# Design review: a nanobody against a PemK/MazF family toxin

The target was a type II toxin-antitoxin system PemK/MazF family toxin from an unclassified Bifidobacterium.

Target sequence: MVMQFFKGDVICTDFHPPKGHEQTKRRYAVVISNDDFNKECNLQIVCPISNGNNGFPLHFNIEDSLLNGHDAKYGKVSGFVQVEQMKSFDLNARDTEYIGRLSPVMMRRLTSAALSCLY

Starting nanobody: QVQLVQSGGGLVQAGGSLRLSCAASVRDTDDFLVGWYRQAPGKQRELVADIYEGETTRYADSGKGRFTISRDNAKNTVYLQMNRLKPEDTAVYYCHASSYEKDGSSAWGQGTQVTVSS

Predicted complex (target, then binder):
Amino acid sequence: MVMQFFKGDVICTDFHPPKGHEQTKRRYAVVISNDDFNKECNLQIVCPISNGNNGFPLHFNIEDSLLNGHDAKYGKVSGFVQVEQMKSFDLNARDTEYIGRLSPVMMRRLTSAALSCLY
Amino acid sequence: QVQLVQSGGGLVQAGGSLRLSCAASVRDTDDFLVGWYRQAPGKQRELVADIYEGETTRYADSGKGRFTISRDNAKNTVYLQMNRLKPEDTAVYYCHASSYEKDGSSAWGQGTQVTVSS
Repeated sequence: MVMQFFKGDVICTDFHPPKGHEQTKRRYAVVISNDDFNKECNLQIVCPISNGNNGFPLHFNIEDSLLNGHDAKYGKVSGFVQVEQMKSFDLNARDTEYIGRLSPVMMRRLTSAALSCLY
Repeated sequence: QVQLVQSGGGLVQAGGSLRLSCAASVRDTDDFLVGWYRQAPGKQRELVADIYEGETTRYADSGKGRFTISRDNAKNTVYLQMNRLKPEDTAVYYCHASSYEKDGSSAWGQGTQVTVSS
């Protein structure tokens, strides 16, 4: 079933295609694209969550910004949203799993940071 | 600021049905993603279902085929119809509305207990 993804969703997905029998690398990410884009383009712009640098202005520590609880299957969602690593994915063409949603405060910060990369 | 008032819930025998309601206090919530979450004791809060613009729905596997989310835009109210309830559906149910496109408004309802006895 095709799933709609919305701005603020935290997801877990494969970030690169496997080579032959190699397993893919799954990573948490945040959907930062607006919902008109998400609905009309069948694409989502996501920022990965990974290790980061507290001093780097485009890395945002996720801390307690996840509104719903962590999915025990994938462990606790922790680390930094790396805004400069944003990517355009077709999340439905990947093995993508919904995890939760970030707080509005964090989403405003991420949105501002993403915009600053273009202005 | 959006405020959400929940109604419904309660005690029901396994196999029974309940309808939860979540009424919004403000106009112009038609672009909000409104959803139901549940939290059982000792568990993380999990998505049950959500709806955007009365058209686009998402369902968690746990209630797929048994639960139906719907929206009455005239009443500014979102419903969760829960059929064929099971004891594992016992939890506190919360509605949540968010619009990250406008000023980033979001709110939680006050929660309602659903208890399914065997």

All structures and binding effects described here were computed, not measured.

## Round 1: L33G

The binder's L33, in CDR1, rested against target F6 and R101. The bottom line on L33G was poorer predicted binding. The variant could not be placed reliably, perhaps because glycine removed the nonpolar support for those residues. The starting sequence remained the working design.

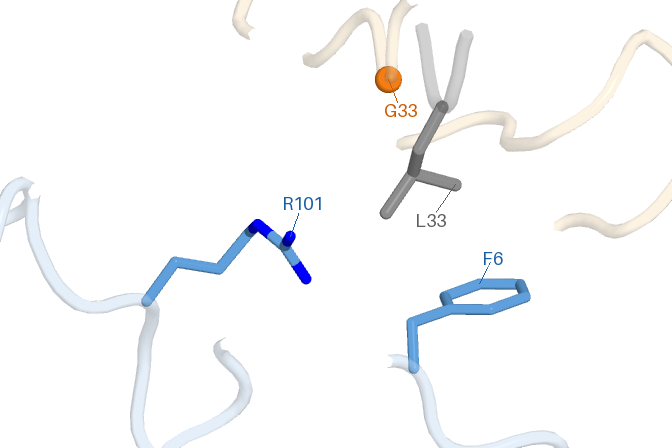
L33G beside target F6 and R101, with the old side chain in gray, the new in orange and target residues in blue. These views use one predicted model apiece and draw its polar contacts as dashes; the text counts only contacts that most of the models share.

## Round 2: G104A+S105V

In CDR3, the backbone of G104 hydrogen-bonded to target R108, while S105 had no steady partner. After G104A+S105V, predicted affinity was higher, and both changes entered the working design.

A104 kept the hydrogen bond and packed against target P104 and R108, while V105 only grazed P104. Binder Y100 gained a backbone hydrogen bond to target K7, although D103 and W108 lost their contacts with target R108 and L67. Extra nonpolar contact with the helix probably helped, but neither change was tested alone.

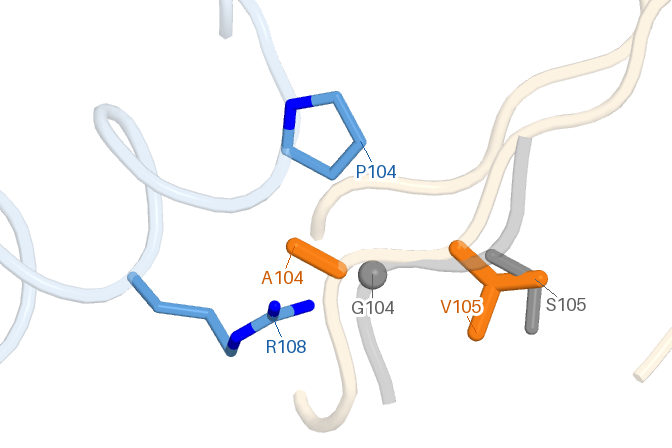
G104A+S105V beside target P104 and R108.

## Round 3: G54D+S98A+S106E

G54 in CDR2 had no steady contact. In CDR3, S98 hydrogen-bonded to target R101, and S106 lay against target P104. G54D+S98A+S106E seemed to help predicted binding and was carried forward.

D54 formed a salt bridge with target K39, and A98 and E106 both met P104. Binder Y100 now hydrogen-bonded to target R101, and A104 reached target V105. Packing of L33, T56 and R58 against target F6, Q4 and M3, respectively, was lost. The new charge pair and helix contacts plausibly outweighed those losses.

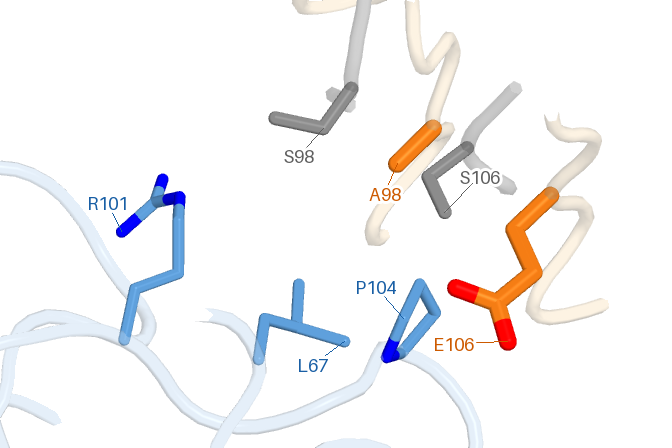
S98A+S106E with target L67, R101 and P104.

## Round 4: T56G+R58I

Both CDR2 residues touched target F6. R58 also lay against target Y98 and formed a salt bridge with D9, despite sitting near the positive R101. The bottom line on T56G+R58I was much poorer predicted binding. No dependable pose emerged. Losing the charge pair was a likely cause, though glycine may also have loosened the loop.

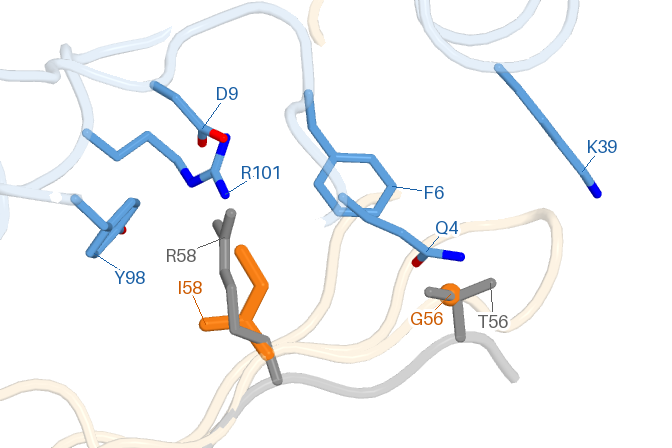
T56G+R58I with target F6, D9, Y98 and R101.

## Round 5: R58I+Y100M+K102T

R58 paired with target D9. In CDR3, Y100 packed against target R101, P104 and M107 and hydrogen-bonded to R101 and the L102 backbone, while K102 only brushed target R108. After R58I+Y100M+K102T, predicted affinity was far lower. The binder's placement was uncertain. Removing two well-connected side chains probably hurt, but a cost from K102T could not be excluded.

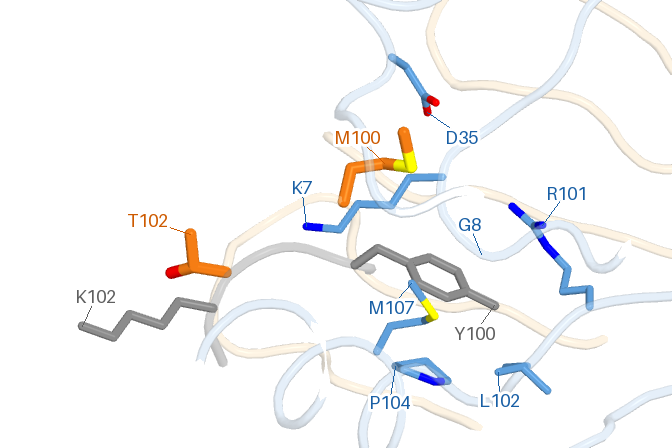
Y100M+K102T overlaid on the working design's pose, near target R101, L102, P104 and M107.

## Round 6: K102D

The binder's K102 made only glancing contact with target R108. K102D seemed to hurt predicted binding severely. No reliable complex was obtained, and the earlier contacts did not explain the loss, since an acid near arginine would ordinarily be favorable.

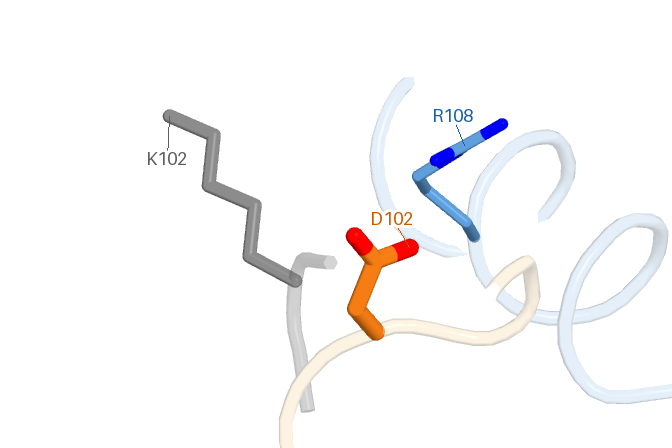
K102D overlaid on the working design's pose, beside target R108.

## Round 7: D54E+R58T

D54 and R58 formed salt bridges with target K39 and D9, respectively. The bottom line on D54E+R58T was a large drop in predicted binding. The pose was unresolved. Glutamate preserved the charge at position 54, so the short, neutral threonine was the likelier cause, though this round did not separate them.

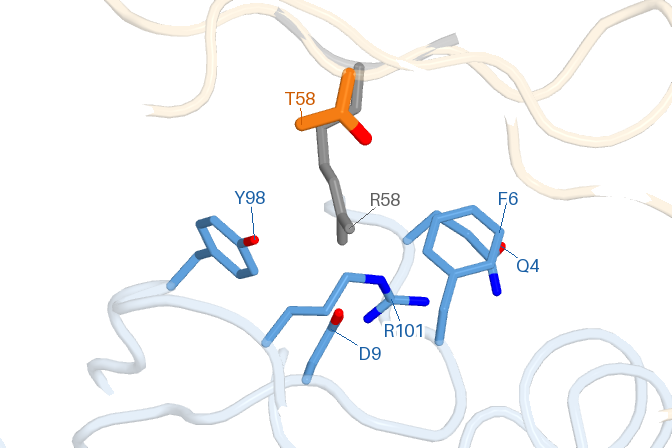
R58T overlaid on the working design's pose, near target F6, D9 and Y98.

## Round 8: R58Y

R58 combined packing against target F6 and Y98 with its bridge to D9. After R58Y alone, predicted affinity was much lower. There was no trustworthy pose to inspect, but the result suggested that an aromatic ring could not replace arginine's pairing with the acid.

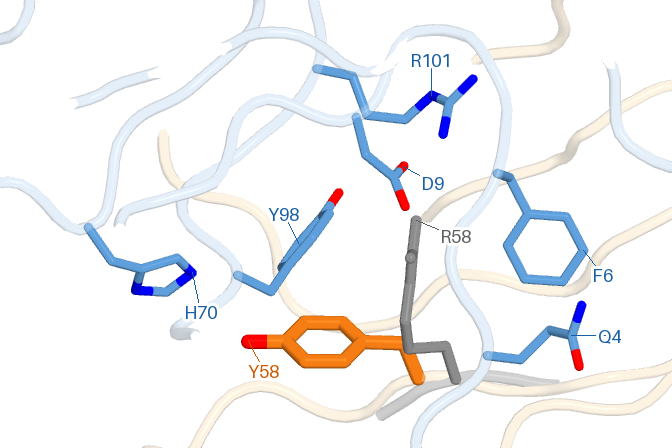
R58Y with target F6, D9, Y98 and R101.

## Round 9: T56A+H96S+Y100N

T56 touched target F6, H96 in CDR3 grazed target L67, and Y100 sat among target R101, P104 and M107. T56A+H96S+Y100N seemed to hurt predicted binding.

The binder adopted a different pose, with A56 against target K7, S96 without a steady partner, and N100 just reaching target D64 and L67. Loss of the tyrosine ring may have unseated CDR3, although the other changes could have contributed.

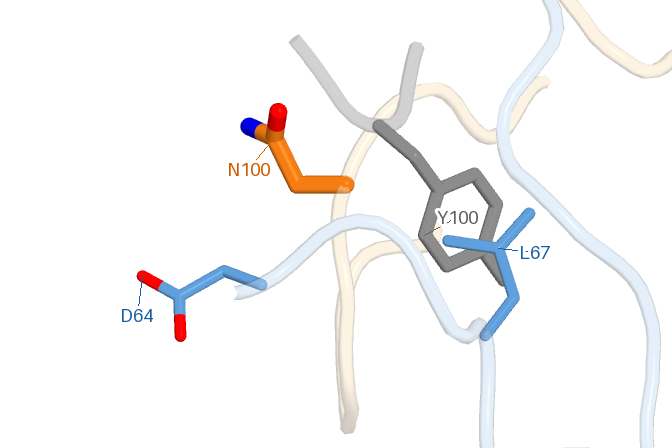
Y100N near target D64 and L67, with the old binder overlaid on the new pose.

## Round 10: A98V+S99K+A104N

In CDR3, A98 packed against target P104, S99 skimmed it, and A104 contacted target P104, V105 and R108. The bottom line on A98V+S99K+A104N was weaker predicted binding.

V98 and N104 still met P104, but N104 lacked the V105 and R108 contacts, and K99 had no steady partner. Y100 gained packing against target K7. The larger, polar asparagine may have fitted the helix less well than alanine.

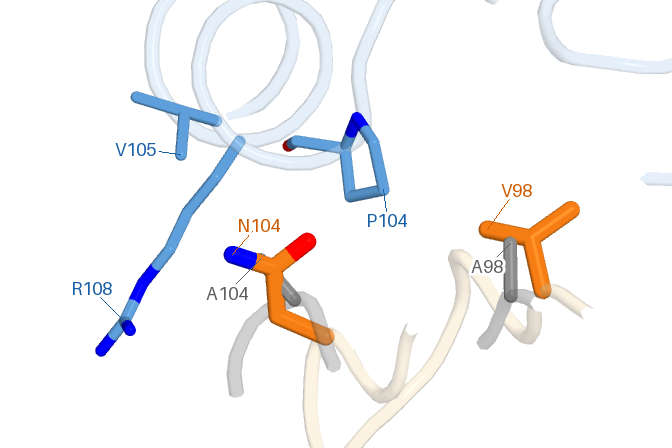
A98V+A104N with target P104, V105 and R108.

## Round 11: Y52G+A104S+E106P

Y52 in CDR2 lay against target F6 and hydrogen-bonded to R101. A104 and E106 both touched the target helix at P104. After Y52G+A104S+E106P, expected affinity was far lower. No convincing pose was found. Lost F6 packing, added polarity against the helix and a backbone constrained by proline were all possible causes.

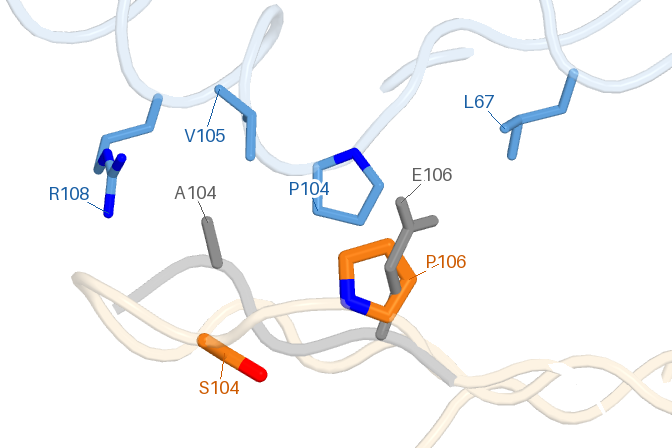
A104S+E106P overlaid on the working design's pose, near target P104, V105 and R108.

## Round 12: Y100W

Y100 fitted against target R101, P104 and M107, with hydrogen bonds to R101 and the L102 backbone. Y100W seemed to hurt predicted binding badly. The variant had no well-defined placement. Tryptophan is bulkier and lacks the hydroxyl, so the site probably depended on tyrosine's shape and hydrogen bonding as well as its aromatic surface.

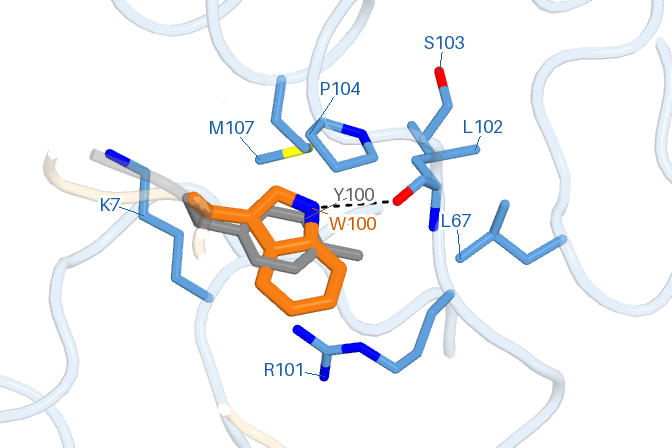
Y100W with target R101, L102, P104 and M107.

## Round 13: Y52Q

Y52 contacted target F6 and hydrogen-bonded to target R101. The bottom line on Y52Q was greatly improved predicted binding, and it joined the working design.

Q52 kept the F6 contact and hydrogen-bonded to target D35 instead. Binder L33 regained target F6, Y100 added target S103, and binder E101 formed a salt bridge with target K7. The slimmer, flexible amide apparently found a suitable polar partner while letting neighboring loops settle.

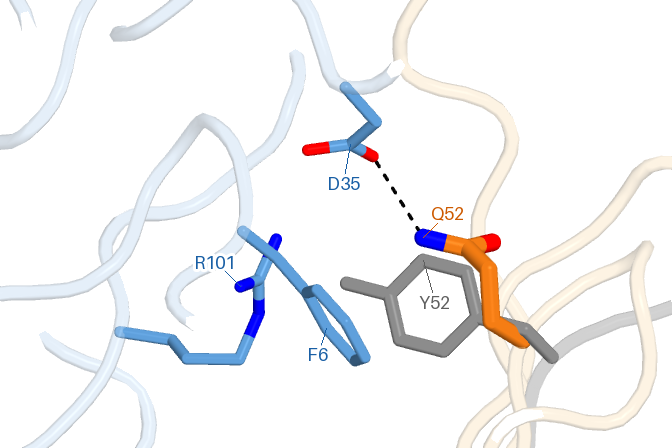
Y52Q with target F6, D35 and R101.

## Round 14: D50I+Y100I+A104Q

D50 in CDR2 lightly touched target F6 and R101. Y100 bonded to the target's L102 backbone and, like A104, packed against the P104 helix. After D50I+Y100I+A104Q, predicted affinity was much lower. Contacts could not be assigned reliably. Isoleucine lacks tyrosine's reach and hydroxyl, and glutamine may have crowded the helix, but their individual effects were unknown.

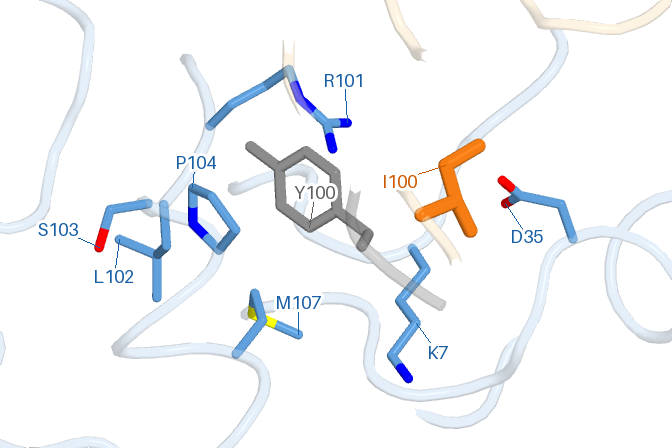
Y100I overlaid on the working design's pose, near target R101, L102, P104 and M107.

## Round 15: L33V+R58Y+A104D

L33 touched target F6 and R101, R58 engaged target F6, D9 and the Q4 backbone, and A104 met target P104, V105 and R108. L33V+R58Y+A104D seemed to weaken predicted binding sharply. No credible pose resulted. R58Y had already been damaging alone, so little could be inferred about the other two changes.

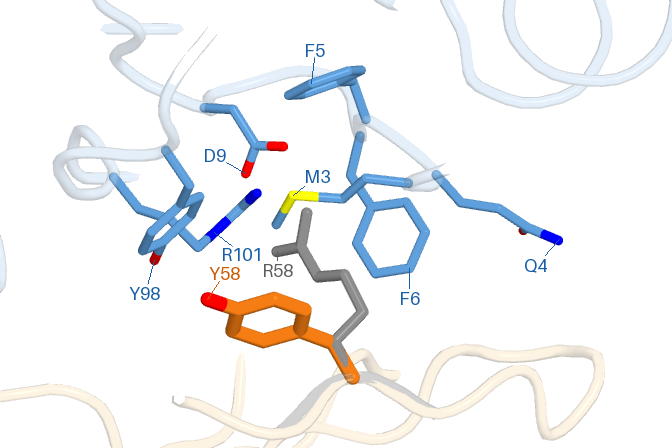
R58Y overlaid on the working design's pose, near target Q4, F6 and D9.

## Round 16: R58K

R58 hydrogen-bonded to the target's Q4 backbone, lay against F6 and paired with D9. The bottom line on R58K was much poorer predicted binding.

K58 made none of those contacts and rested against target Y98 instead. Binder L33, L47 and Q52 also lost their contacts with target F6, Y98 and D35, respectively. Since the charge was preserved, the site probably needed arginine's flat guanidinium group, which can donate hydrogen bonds in several directions.

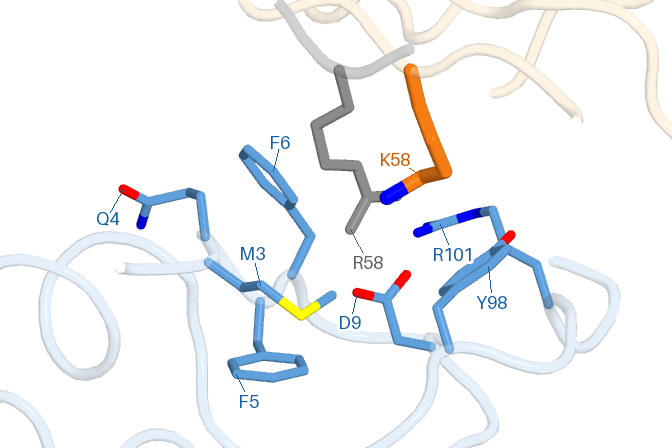
R58K with target Q4, F6, D9 and Y98.

## The resulting design

The best design came from round 13 and carried Y52Q+G54D+S98A+G104A+S105V+S106E. Its predicted binding was far better than that of the starting nanobody, and its interface was modelled with confidence.

Final sequence: QVQLVQSGGGLVQAGGSLRLSCAASVRDTDDFLVGWYRQAPGKQRELVADIQEDETTRYADSGKGRFTISRDNAKNTVYLQMNRLKPEDTAVYYCHAASYEKDAVEAWGQGTQVTVSS

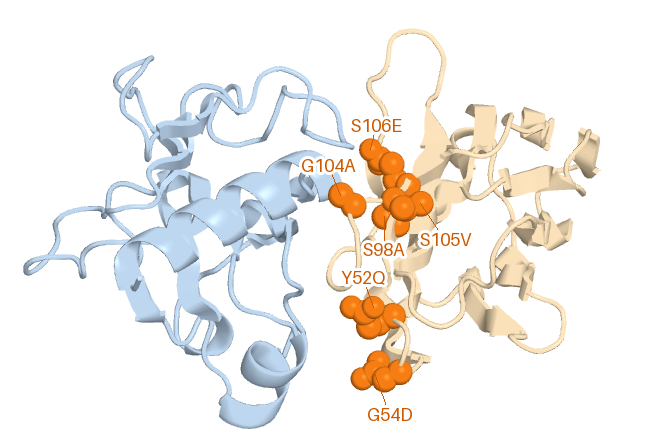
The final complex, with the target in pale blue, the binder in pale orange and side chains that differ from the start as orange spheres.

## What this target wants

The predictions favored arginine at binder position 58, facing target Q4, F6 and D9, and tyrosine at 100, against target R101, the L102 backbone and the adjoining helix. Every variant replacing either fared worse, including the conservative R58K and Y100W. Around target F6, they favored leucine at 33 and glutamine at 52, which also reached target D35.

Alanines at binder positions 98 and 104 appeared to suit the helix around target P104, and aspartate at 54 complemented target K39, although this evidence came only from combined changes. Framework residues Y37, Q44, R45 and W108 met the target's L67–D71 loop, and L47 met target Y98, but none was varied.

The predictions argued against glycine at binder position 33 and, less firmly, against larger or polar side chains at 104. They also strongly disfavored aspartate at 102, even though the lysine there hardly touched the target.